Student: The target is the ribosomal silencing factor RsfS from Gammaproteobacteria: MAISADTTLLELASTALDDGKAKDMVTLDVRALTTVTDHMLICSGTSQRHVKSLAENLVKTCKDAGYQPSGIEGLDEGEWVLVDLGGVVAHVMQPQARAFYQLEKLWSMGPSSMDDSQADDAEIQE

The starting binder is an antibody Fv, numbered sequentially along each chain: VH: QVQLQQSGPRLVRPSQTLSLTCAISGDSVSTDLEQWSWIRQSPSRGLEWLGRTFLNGEWVNDYAVSVKSRITVNPDTSRNQFTLQLNSVTPEDTALYYCARGIVKTNAFDIWGQGTLVTVSS VL: QSALTQPASVSGSPGQSITISCTGTSSDIWASVLLSWYQQHPDKAPKVLLYEVSKRASGVSSRFSGSKSGNTASLTISGLQAEDQADYHCSSFYMYLGLVFGGGTKLTVL

Folding the sequences together gives this model.
């Protein structure tokens, strides 16, 4: 299997969250929808404390493997924690926040969009 | 050439729903991964993005957190337009309202409507 | 307070170069990748100048350029002209907040 740095990071992050017993984990390819990152991981923790623990373990695991986070948002509140790992952005959320913000609906690729190889042609022209 | 033409009332009473329409010519509201946004401008808050709709296999809505509980943006494919509905308005919602087209991926708005000044007052 | 901070006003003389800053929080560094600049003349809708920090929109003069250093993006206008007198707005996408505009900068050409 050919492994890119992005694929390795995605597997590392997924494993870290799964080891912490993250619920309902979803991986989204967002390259057609934004230039900011390549993939999003979205998962749930069962409580404020569980969400914080998942995020903290994710950060530690990625740092130990040489992937320095670019940013972390929402950690103190523990309702929706965003961990920016560059090629991957992880969202660790309590279920009620996840249902309210509906990030999966926003960031999922639709079937017709996956047929269009011209996603990059939509940039603003000179 | 793409143009956006706005319509809707200029005066709305507090607690009512503000409804605006943006008609599209030279483009389709259904164009994949083109976003259709509402943005407002006031002296006290400057430019403020409110929300958008766009087609990505299915219709997707994305709203600013500050108004998410009160806002709906809907496409109307049969009339080639999109609408804003903002519920439970207060005088703080008084602003110049713009509709705008952009590309989902870049989040930049290259075509703007002419603007509609909406006053929320008794 | 907006997550994007701009100076309230900037002035320059014809022919000079001026720079308008747009500063975000350090925790949202990737948000500045999708940073755009708009020019707005009185009683007109905004017009996009730059997107993705430094890419010029169609028909925009090469006198307008953009750059980024750390969490601060800059719009530079070289060869300042009278018609450049306008309000300038930055915007960026914040994953946690959505799309955000800076407070705007009034440019006066002296």
């Amino acid at each position: 299997m050919a492994i890119s740095a992005d694929t390795t990071l995605l597997e590392l992050a997924s494993t870290a969250l799964d080891d912490g017993k993250a619920k309902d984990m979803v991986t989204l390819d967002v390259r057609a929808l934004t230039t900011v990152t390549d993939h999003m991981l979205i998962c749930s923790g069962t409580s404020q404390r569980h969400v914080k623990s998942l995020a903290e373990n994710l950060v530690k695991t990625c740092k130990d493997a040489g992937y320095q986070p670019s940013g972390i948002e929402g950690l103190d509140e523990g309702e929706w924690v965003l961990v920016d790992l560059g090629g991957v952005v992880a969202h660790v959320m309590q279920p009620q926040a996840r249902a309210f913000y509906q990030l999966e609906k926003l960031w999922s690729m639709g079937p017709s969009s996956m047929d269009d190889s011209q996603a990059d042609d939509a940039e603003i022209q000179e | 050439q793409v143009q956006l033409q706005q319509s809707g009332p200029r005066l709305v009473r507090p607690s009512q729903t503000l409804s605006l329409t943006c008609a599209i010519s030279g483009d389709s509201v259904s164009t994949d991964l083109e976003q259709w946004s509402w943005i407002r401008q006031s002296p006290s808050r400057g430019l403020e993005w409110l929300g958008r709709t766009f087609l990505n296999g299915e219709w997707v809505n994305d709203y600013a957190v500050s108004v998410k509980s009160r806002i709906t943006v809907n496409p109307d494919t049969s009339r080639n337009q999109f609408t804003l509905q903002l519920n439970s308005v207060t005088p703080e919602d008084t602003a110049l309202y713009y509709c705008a087209r952009g590309i989902v991926k870049t989040n930049a708005f290259d075509i703007w409507g002419q603007g509609t000044l909406v006053t929320v007052s008794s | 307070q907006s997550a994007l901070t701009q100076p309230a006003s900037v002035s320059g003389s014809p022919g000079q170069s001026i720079t308008i800053s747009c500063t975000g929080t350090s925790s949202d560094i990737w948000a500045s990748v999708l940073l755009s600049w708009y020019q707005q003349h009185p009683d007109k809708a905004p017009k996009v100048l730059l997107y993705e920090v430094s890419k010029r929109a169609s028909g925009v003069s090469s006198r307008f350029s953009g750059s980024k250093s750390g969490n601060t993006a800059s719009l530079t206008i070289s060869g300042l002209q009278a018609e450049d007198q306008a309000d300038y707005h930055c915007s960026s996408f914040y994953m946690y907040l959505g799309l955000v505009f800076g407070g705007g900068t009034k440019l006066t050409v002296l």

Where do they meet?

Tutor: The heavy chain lies against the target's loop from Arg31 to Thr35 and the stretch from Leu106 to Ser112. The light chain covers target Val36, Trp80, Leu82 and Trp107, with acidic Glu73 alongside. All structures and binding outcomes here are computed predictions, not measurements. Each trial is compared with the best design so far, the template.

Student: What does light-chain leucine 34 to aspartate do?

Tutor: Predicted binding is stronger, and this becomes the template. In CDR-L1, Leu34 rests against target Val36, whereas Asp34 only grazes Thr35 and Val36. The binder shifts, bringing light-chain Val33 onto target Thr35 and heavy-chain Lys68 onto target Tyr101. The benefit may come from that repositioning.

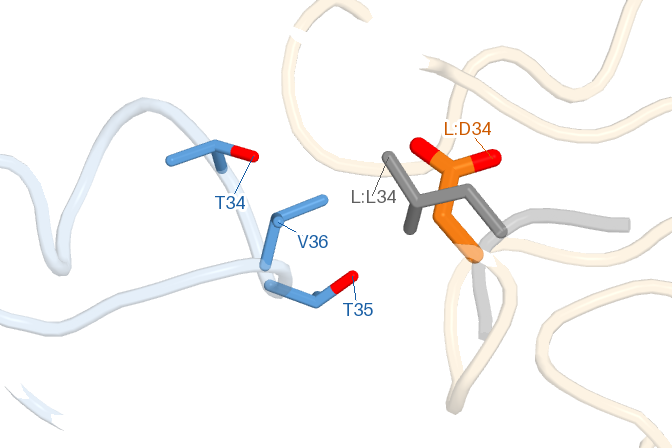
Light-chain leucine 34 to aspartate, with the old side chain gray, the new one orange, and target Thr34, Thr35 and Val36 blue. In every panel, a dashed line is a polar contact in that particular model; the text goes by what most predictions agree on, which may be fewer bonds.

Student: And heavy-chain glutamate 58 to arginine, in CDR-H2?

Tutor: It scores level with the template, which stays. Glu58 lies against target Lys105, and Arg58 hydrogen-bonds to that residue's backbone instead. Since reversing the charge changes so little, charge probably matters little here.

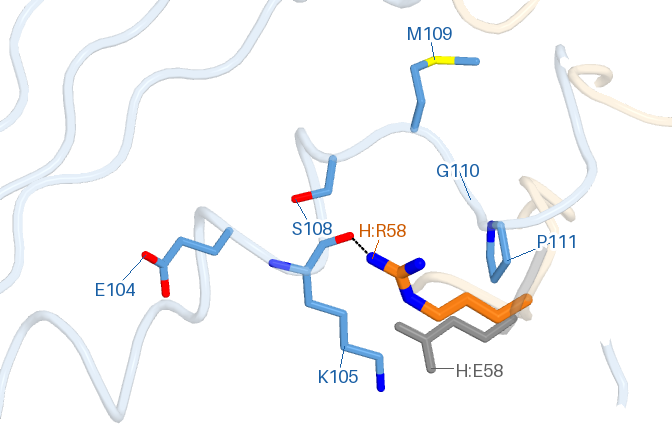
Heavy-chain glutamate 58 to arginine, near target Glu104, Lys105 and Met109.

Student: What about heavy-chain valine 104 to tyrosine together with light-chain phenylalanine 93 to tyrosine?

Tutor: The pair comes out behind in the prediction and is dropped. In CDR-H3, Tyr104 keeps valine's contact with target Leu33 and adds a hydrogen bond to the Leu106 backbone. In CDR-L3, Tyr93 keeps target Trp107 but loses Val36. The pose also moves, and this trial alone cannot divide the blame.

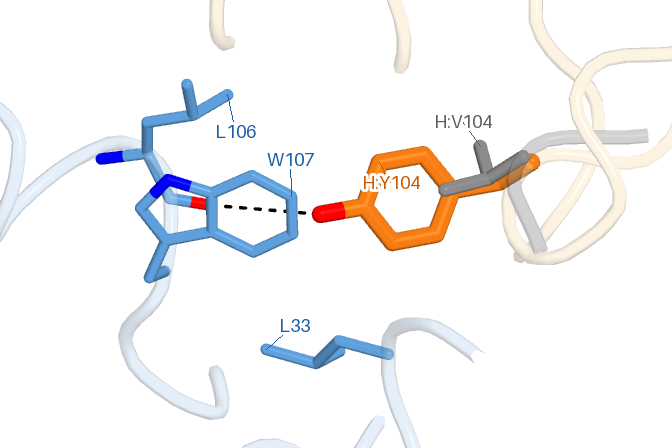
Heavy-chain valine 104 to tyrosine, with target Leu33, Leu106 and Trp107.

Student: How does heavy-chain arginine 52 to lysine fare?

Tutor: Predicted binding is about the same, so arginine stays. This CDR-H2 residue only brushes target Leu106 and Trp107, and lysine makes no lasting contact. There seems to be little to lose.

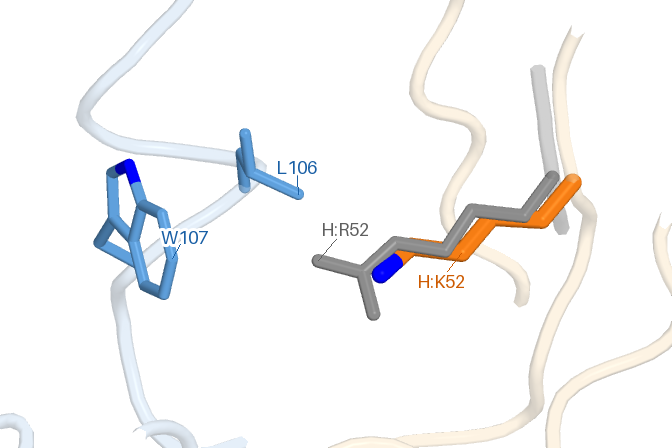
Heavy-chain arginine 52 to lysine, with target Leu106 and Trp107.

Student: Suppose light-chain tryptophan 30 goes to arginine and light-chain tyrosine 96 to lysine?

Tutor: The calculation favors this pair, and both enter the template. In CDR-L1, Trp30 leans on target Leu82 and Asp84. In the shifted pose, Arg30 forms a salt bridge with Asp84 and hydrogen-bonds to the backbones of target Val36 and Gly86. In CDR-L3, Lys96 preserves tyrosine's contacts with target Glu73, Trp80 and Leu82, including a hydrogen bond to the Trp80 backbone. Positive charges plausibly suit this acidic patch, though neither mutation can be credited alone.

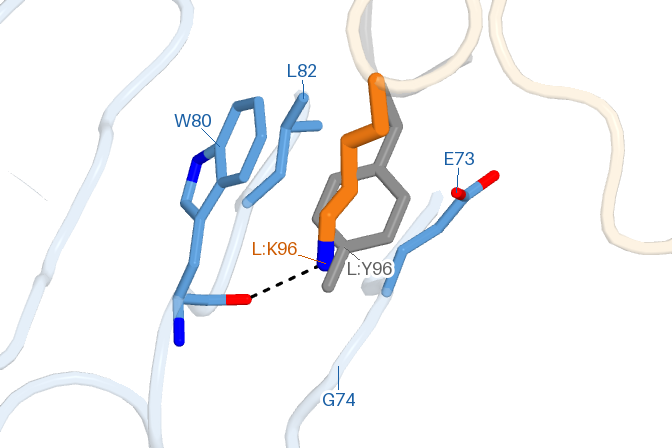
Light-chain tyrosine 96 to lysine, beside target Glu73, Trp80 and Leu82.

Student: What happens with light-chain methionine 95 to phenylalanine?

Tutor: The prediction is a tie, and methionine is kept. In CDR-L3, Met95 sits against target Val36, Met40 and Leu82. Phenylalanine also reaches Thr37, Val89 and Trp107, but light-chain Ile29 and Arg30 give up some packing. This greasy patch appears to accept either side chain, and more contact need not mean a better design.

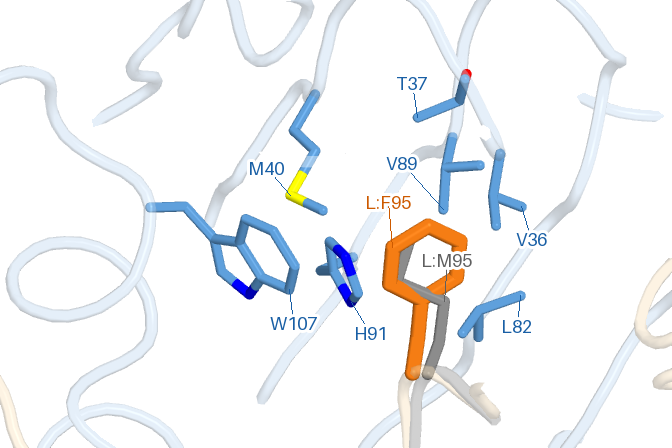
Light-chain methionine 95 to phenylalanine, among target Val36, Met40, Leu82, Val89 and Trp107.

Student: And heavy-chain lysine 105 to asparagine, in CDR-H3?

Tutor: Predicted binding is far weaker, so lysine stays. It runs along the target loop from Ala32 to Thr35 and hydrogen-bonds to the Arg31 backbone. Asparagine retains only target Leu33 and Thr34, and the binder shifts. It is probably too short to both line the loop and reach that backbone.

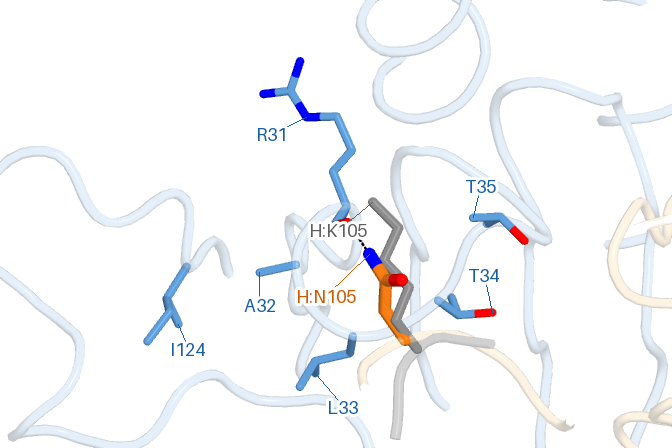
Heavy-chain lysine 105 to asparagine, with target Arg31 through Thr35.

Student: What of a framework mutation, light-chain tyrosine 51 to glutamate?

Tutor: It scores about even and is not carried forward. Neither residue holds a steady contact with the target. The pose moves and some light-chain packing is lost elsewhere, at no evident cost.

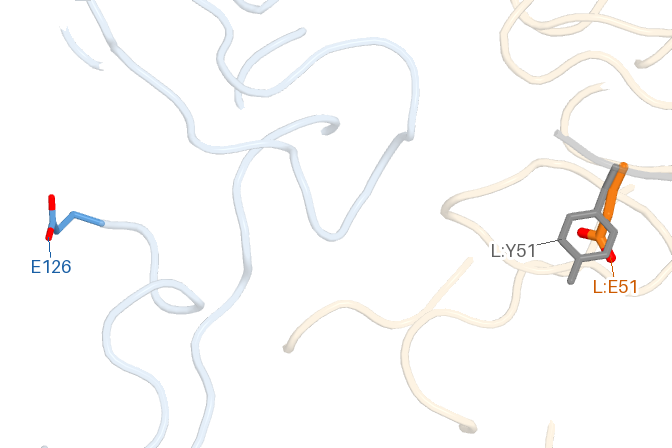
Light-chain tyrosine 51 to glutamate, with target Glu126.

Student: What does heavy-chain valine 104 to tyrosine do by itself?

Tutor: It is expected to be a weaker binder, and valine remains. Val104 sits against target Leu33, while tyrosine merely skims Ala32. The binder moves, and heavy-chain Lys68 leaves target Phe100 and Tyr101. Both designs carrying Tyr104 shift and fall behind, suggesting that the ring is too bulky here.

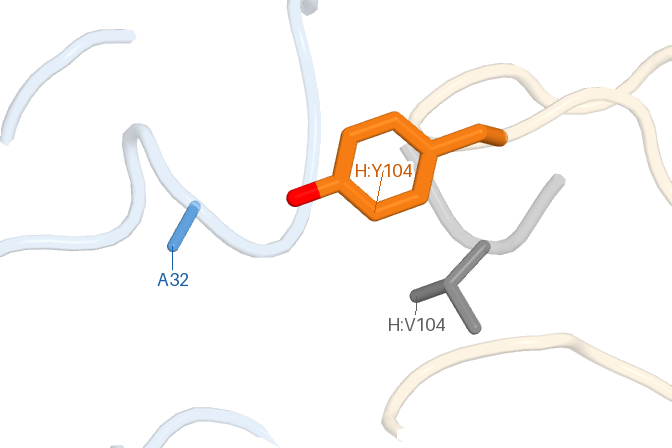
Heavy-chain valine 104 to tyrosine near target Ala32, with the old binder laid onto the new pose.

Student: How about light-chain lysine 96 to phenylalanine?

Tutor: That scores below the template and is set aside. Phenylalanine still covers target Glu73, Trp80 and Leu82, and adds Gly74, but the hydrogen bond to the Trp80 backbone disappears. Tyrosine and lysine both make that bond, so a donor seems useful. Losing the positive charge near Glu73 may also contribute.

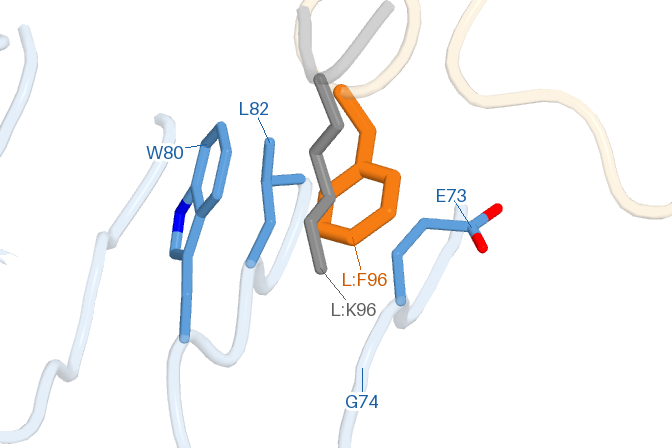
Light-chain lysine 96 to phenylalanine, with target Glu73, Gly74, Trp80 and Leu82.

Student: And heavy-chain valine 60 to tryptophan with light-chain lysine 96 to leucine?

Tutor: The calculation strongly disfavors the pair, so the template holds. Beforehand, Val60 in CDR-H2 touches target Leu106, and Lys96 bonds to target Trp80. The variant cannot be placed reliably on the target, so its contacts are unknown. Tryptophan might crowd the interface and leucine has no side-chain donor, but either explanation is conjecture.

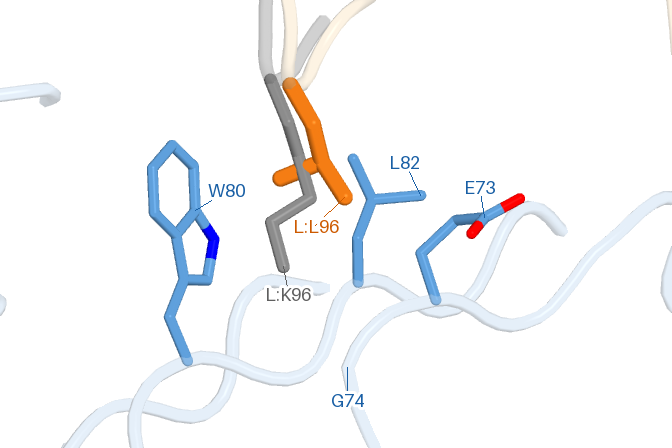
Light-chain lysine 96 to leucine, with target Glu73, Trp80 and Leu82.

Student: What comes of heavy-chain leucine 33 to tyrosine, in CDR-H1?

Tutor: Predicted binding is essentially unchanged, as is the template. Leucine lightly touches the target's Ala32 and Leu33, and tyrosine is just as loosely associated with target Ser113. The position looks peripheral.

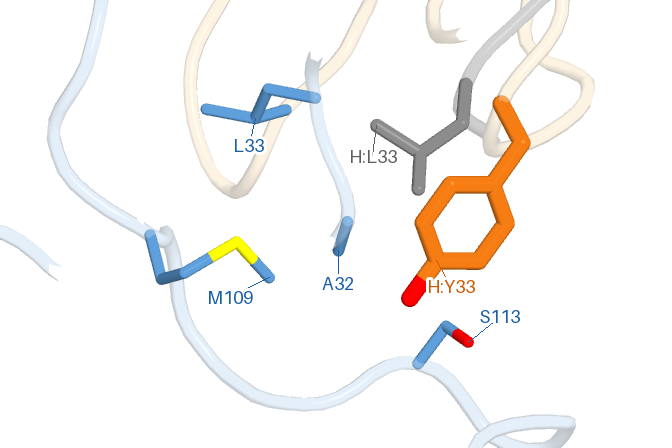
Heavy-chain leucine 33 to tyrosine, with target Ala32, Leu33 and Ser113.

Student: What does light-chain phenylalanine 93 to tyrosine do by itself?

Tutor: It comes out ahead in the prediction and joins the template. Tyrosine keeps the ring's contact with target Trp107 and adds Val36. As the pose adjusts, light-chain Ser27 hydrogen-bonds to the target backbone at Ser70 and Gly71, and light-chain Arg30 trades target Val36 for Ser70. The hydroxyl has no evident bonding partner, so its effect may be indirect. The earlier paired loss probably reflects heavy-chain Tyr104, although the template has changed since.

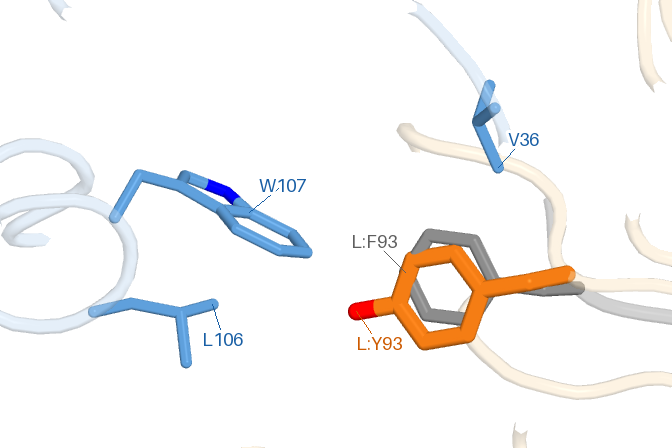
Light-chain phenylalanine 93 to tyrosine, with target Val36, Leu106 and Trp107.

Student: And heavy-chain asparagine 56 to phenylalanine, in CDR-H2?

Tutor: Predicted binding is weaker, so asparagine is retained. Asn56 touches target Met109 and hydrogen-bonds to the backbones of Ser108 and Gly110. Phenylalanine spreads over target Ala32, Leu33 and Met109 through Pro111, but bonds only through its own backbone, to Gly110. The pose shifts, and CDR-L1 loses hydrogen bonds too. The added packing apparently cannot replace those polar contacts.

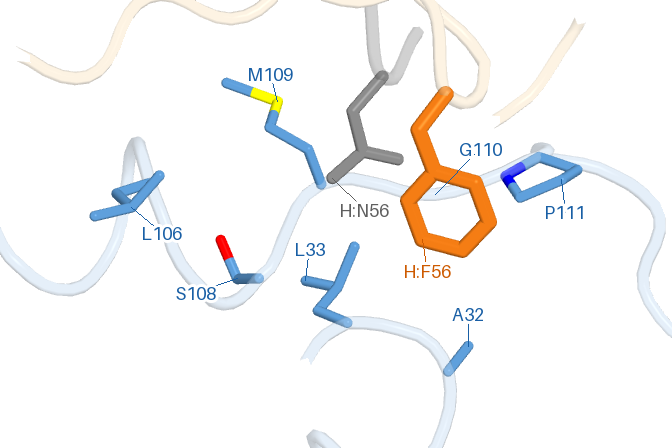
Heavy-chain asparagine 56 to phenylalanine, with target Leu33 and Ser108 through Pro111.

Student: What about its neighbor, heavy-chain glycine 57 to lysine?

Tutor: It scores on a par with the template, and glycine stays. Gly57 skirts target Gly110 through Ser113, while lysine settles against Met109. Heavy-chain Asn56 and light-chain Ser27 lose hydrogen bonds, so gains and losses may cancel.

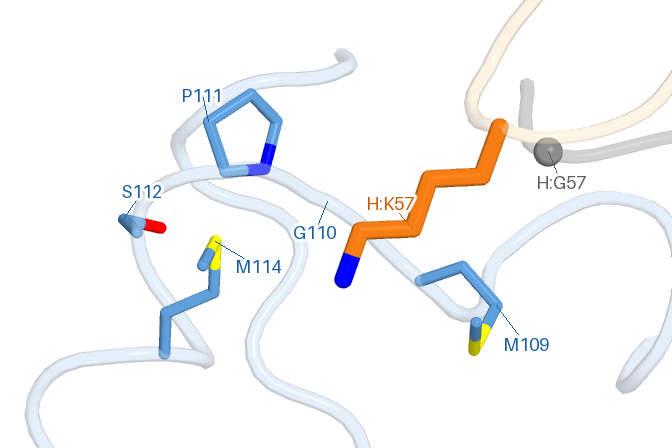
Heavy-chain glycine 57 to lysine, with target Met109 through Ser112.

Student: How does light-chain aspartate 34 to leucine, the starting residue, fare in this template?

Tutor: It scores far below, and aspartate is kept. Both residues contact target Val36, but only Asp34 hydrogen-bonds through its backbone to Thr35. With leucine, CDR-L1 also loses its bonds to target Ser70 and Gly71, although light-chain Arg30 regains its salt bridge with target Asp84. Leucine has the same backbone atoms, so aspartate probably acts by influencing how the loop sits.

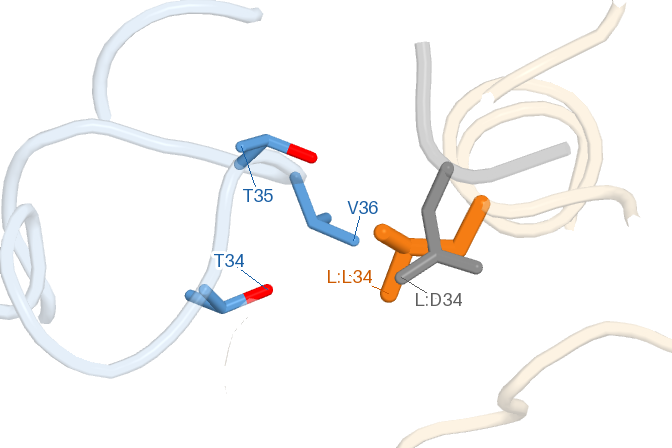
Light-chain aspartate 34 to leucine, with target Thr34, Thr35 and Val36.

Student: Which design ranks highest overall?

Tutor: The one with four light-chain mutations: tryptophan 30 to arginine, leucine 34 to aspartate, phenylalanine 93 to tyrosine and tyrosine 96 to lysine. It is expected to be a far stronger binder than the start, and its interface is modelled with confidence.

Its sequence is: VH: QVQLQQSGPRLVRPSQTLSLTCAISGDSVSTDLEQWSWIRQSPSRGLEWLGRTFLNGEWVNDYAVSVKSRITVNPDTSRNQFTLQLNSVTPEDTALYYCARGIVKTNAFDIWGQGTLVTVSS VL: QSALTQPASVSGSPGQSITISCTGTSSDIRASVDLSWYQQHPDKAPKVLLYEVSKRASGVSSRFSGSKSGNTASLTISGLQAEDQADYHCSSYYMKLGLVFGGGTKLTVL

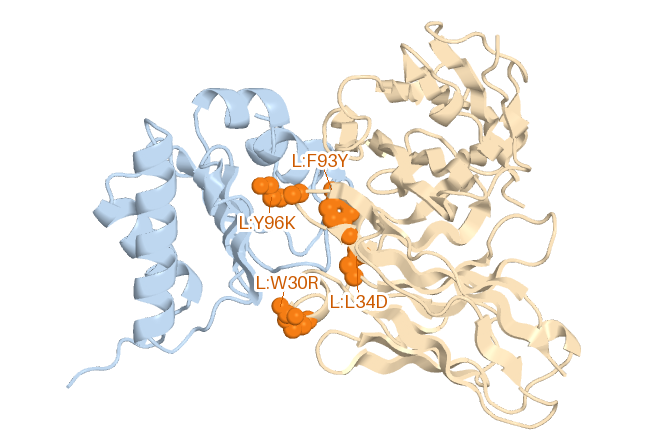
The whole final complex, with the target pale blue, the binder pale orange and the side chains that differ from the start as orange spheres.

Student: So what does this target want from a binder?

Tutor: Along the target loop from Arg31 to Val36, the predictions favor a long hydrogen-bond donor, lysine, at heavy-chain 105, a compact valine at heavy-chain 104, and aspartate over leucine at light-chain 34. The target's hydrophobic patch around Val36 and Trp107 suits tyrosine at light-chain 93 and methionine or phenylalanine at light-chain 95.

They also favor polar side chains that reach exposed target backbone: heavy-chain Asn56 at Ser108 and Gly110, and light-chain Lys96 at Trp80. Light-chain Arg30, which ends up bonded to target Ser70, fits that pattern, but is supported only as part of a pair.

The calculations disfavor replacing heavy-chain Asn56 or light-chain Lys96 with a nonpolar ring, shortening heavy-chain Lys105, enlarging heavy-chain Val104 to tyrosine, and combining heavy-chain Trp60 with light-chain Leu96. The mutations tried at heavy-chain 33, 52, 57 and 58 and light-chain 51 make little predicted difference.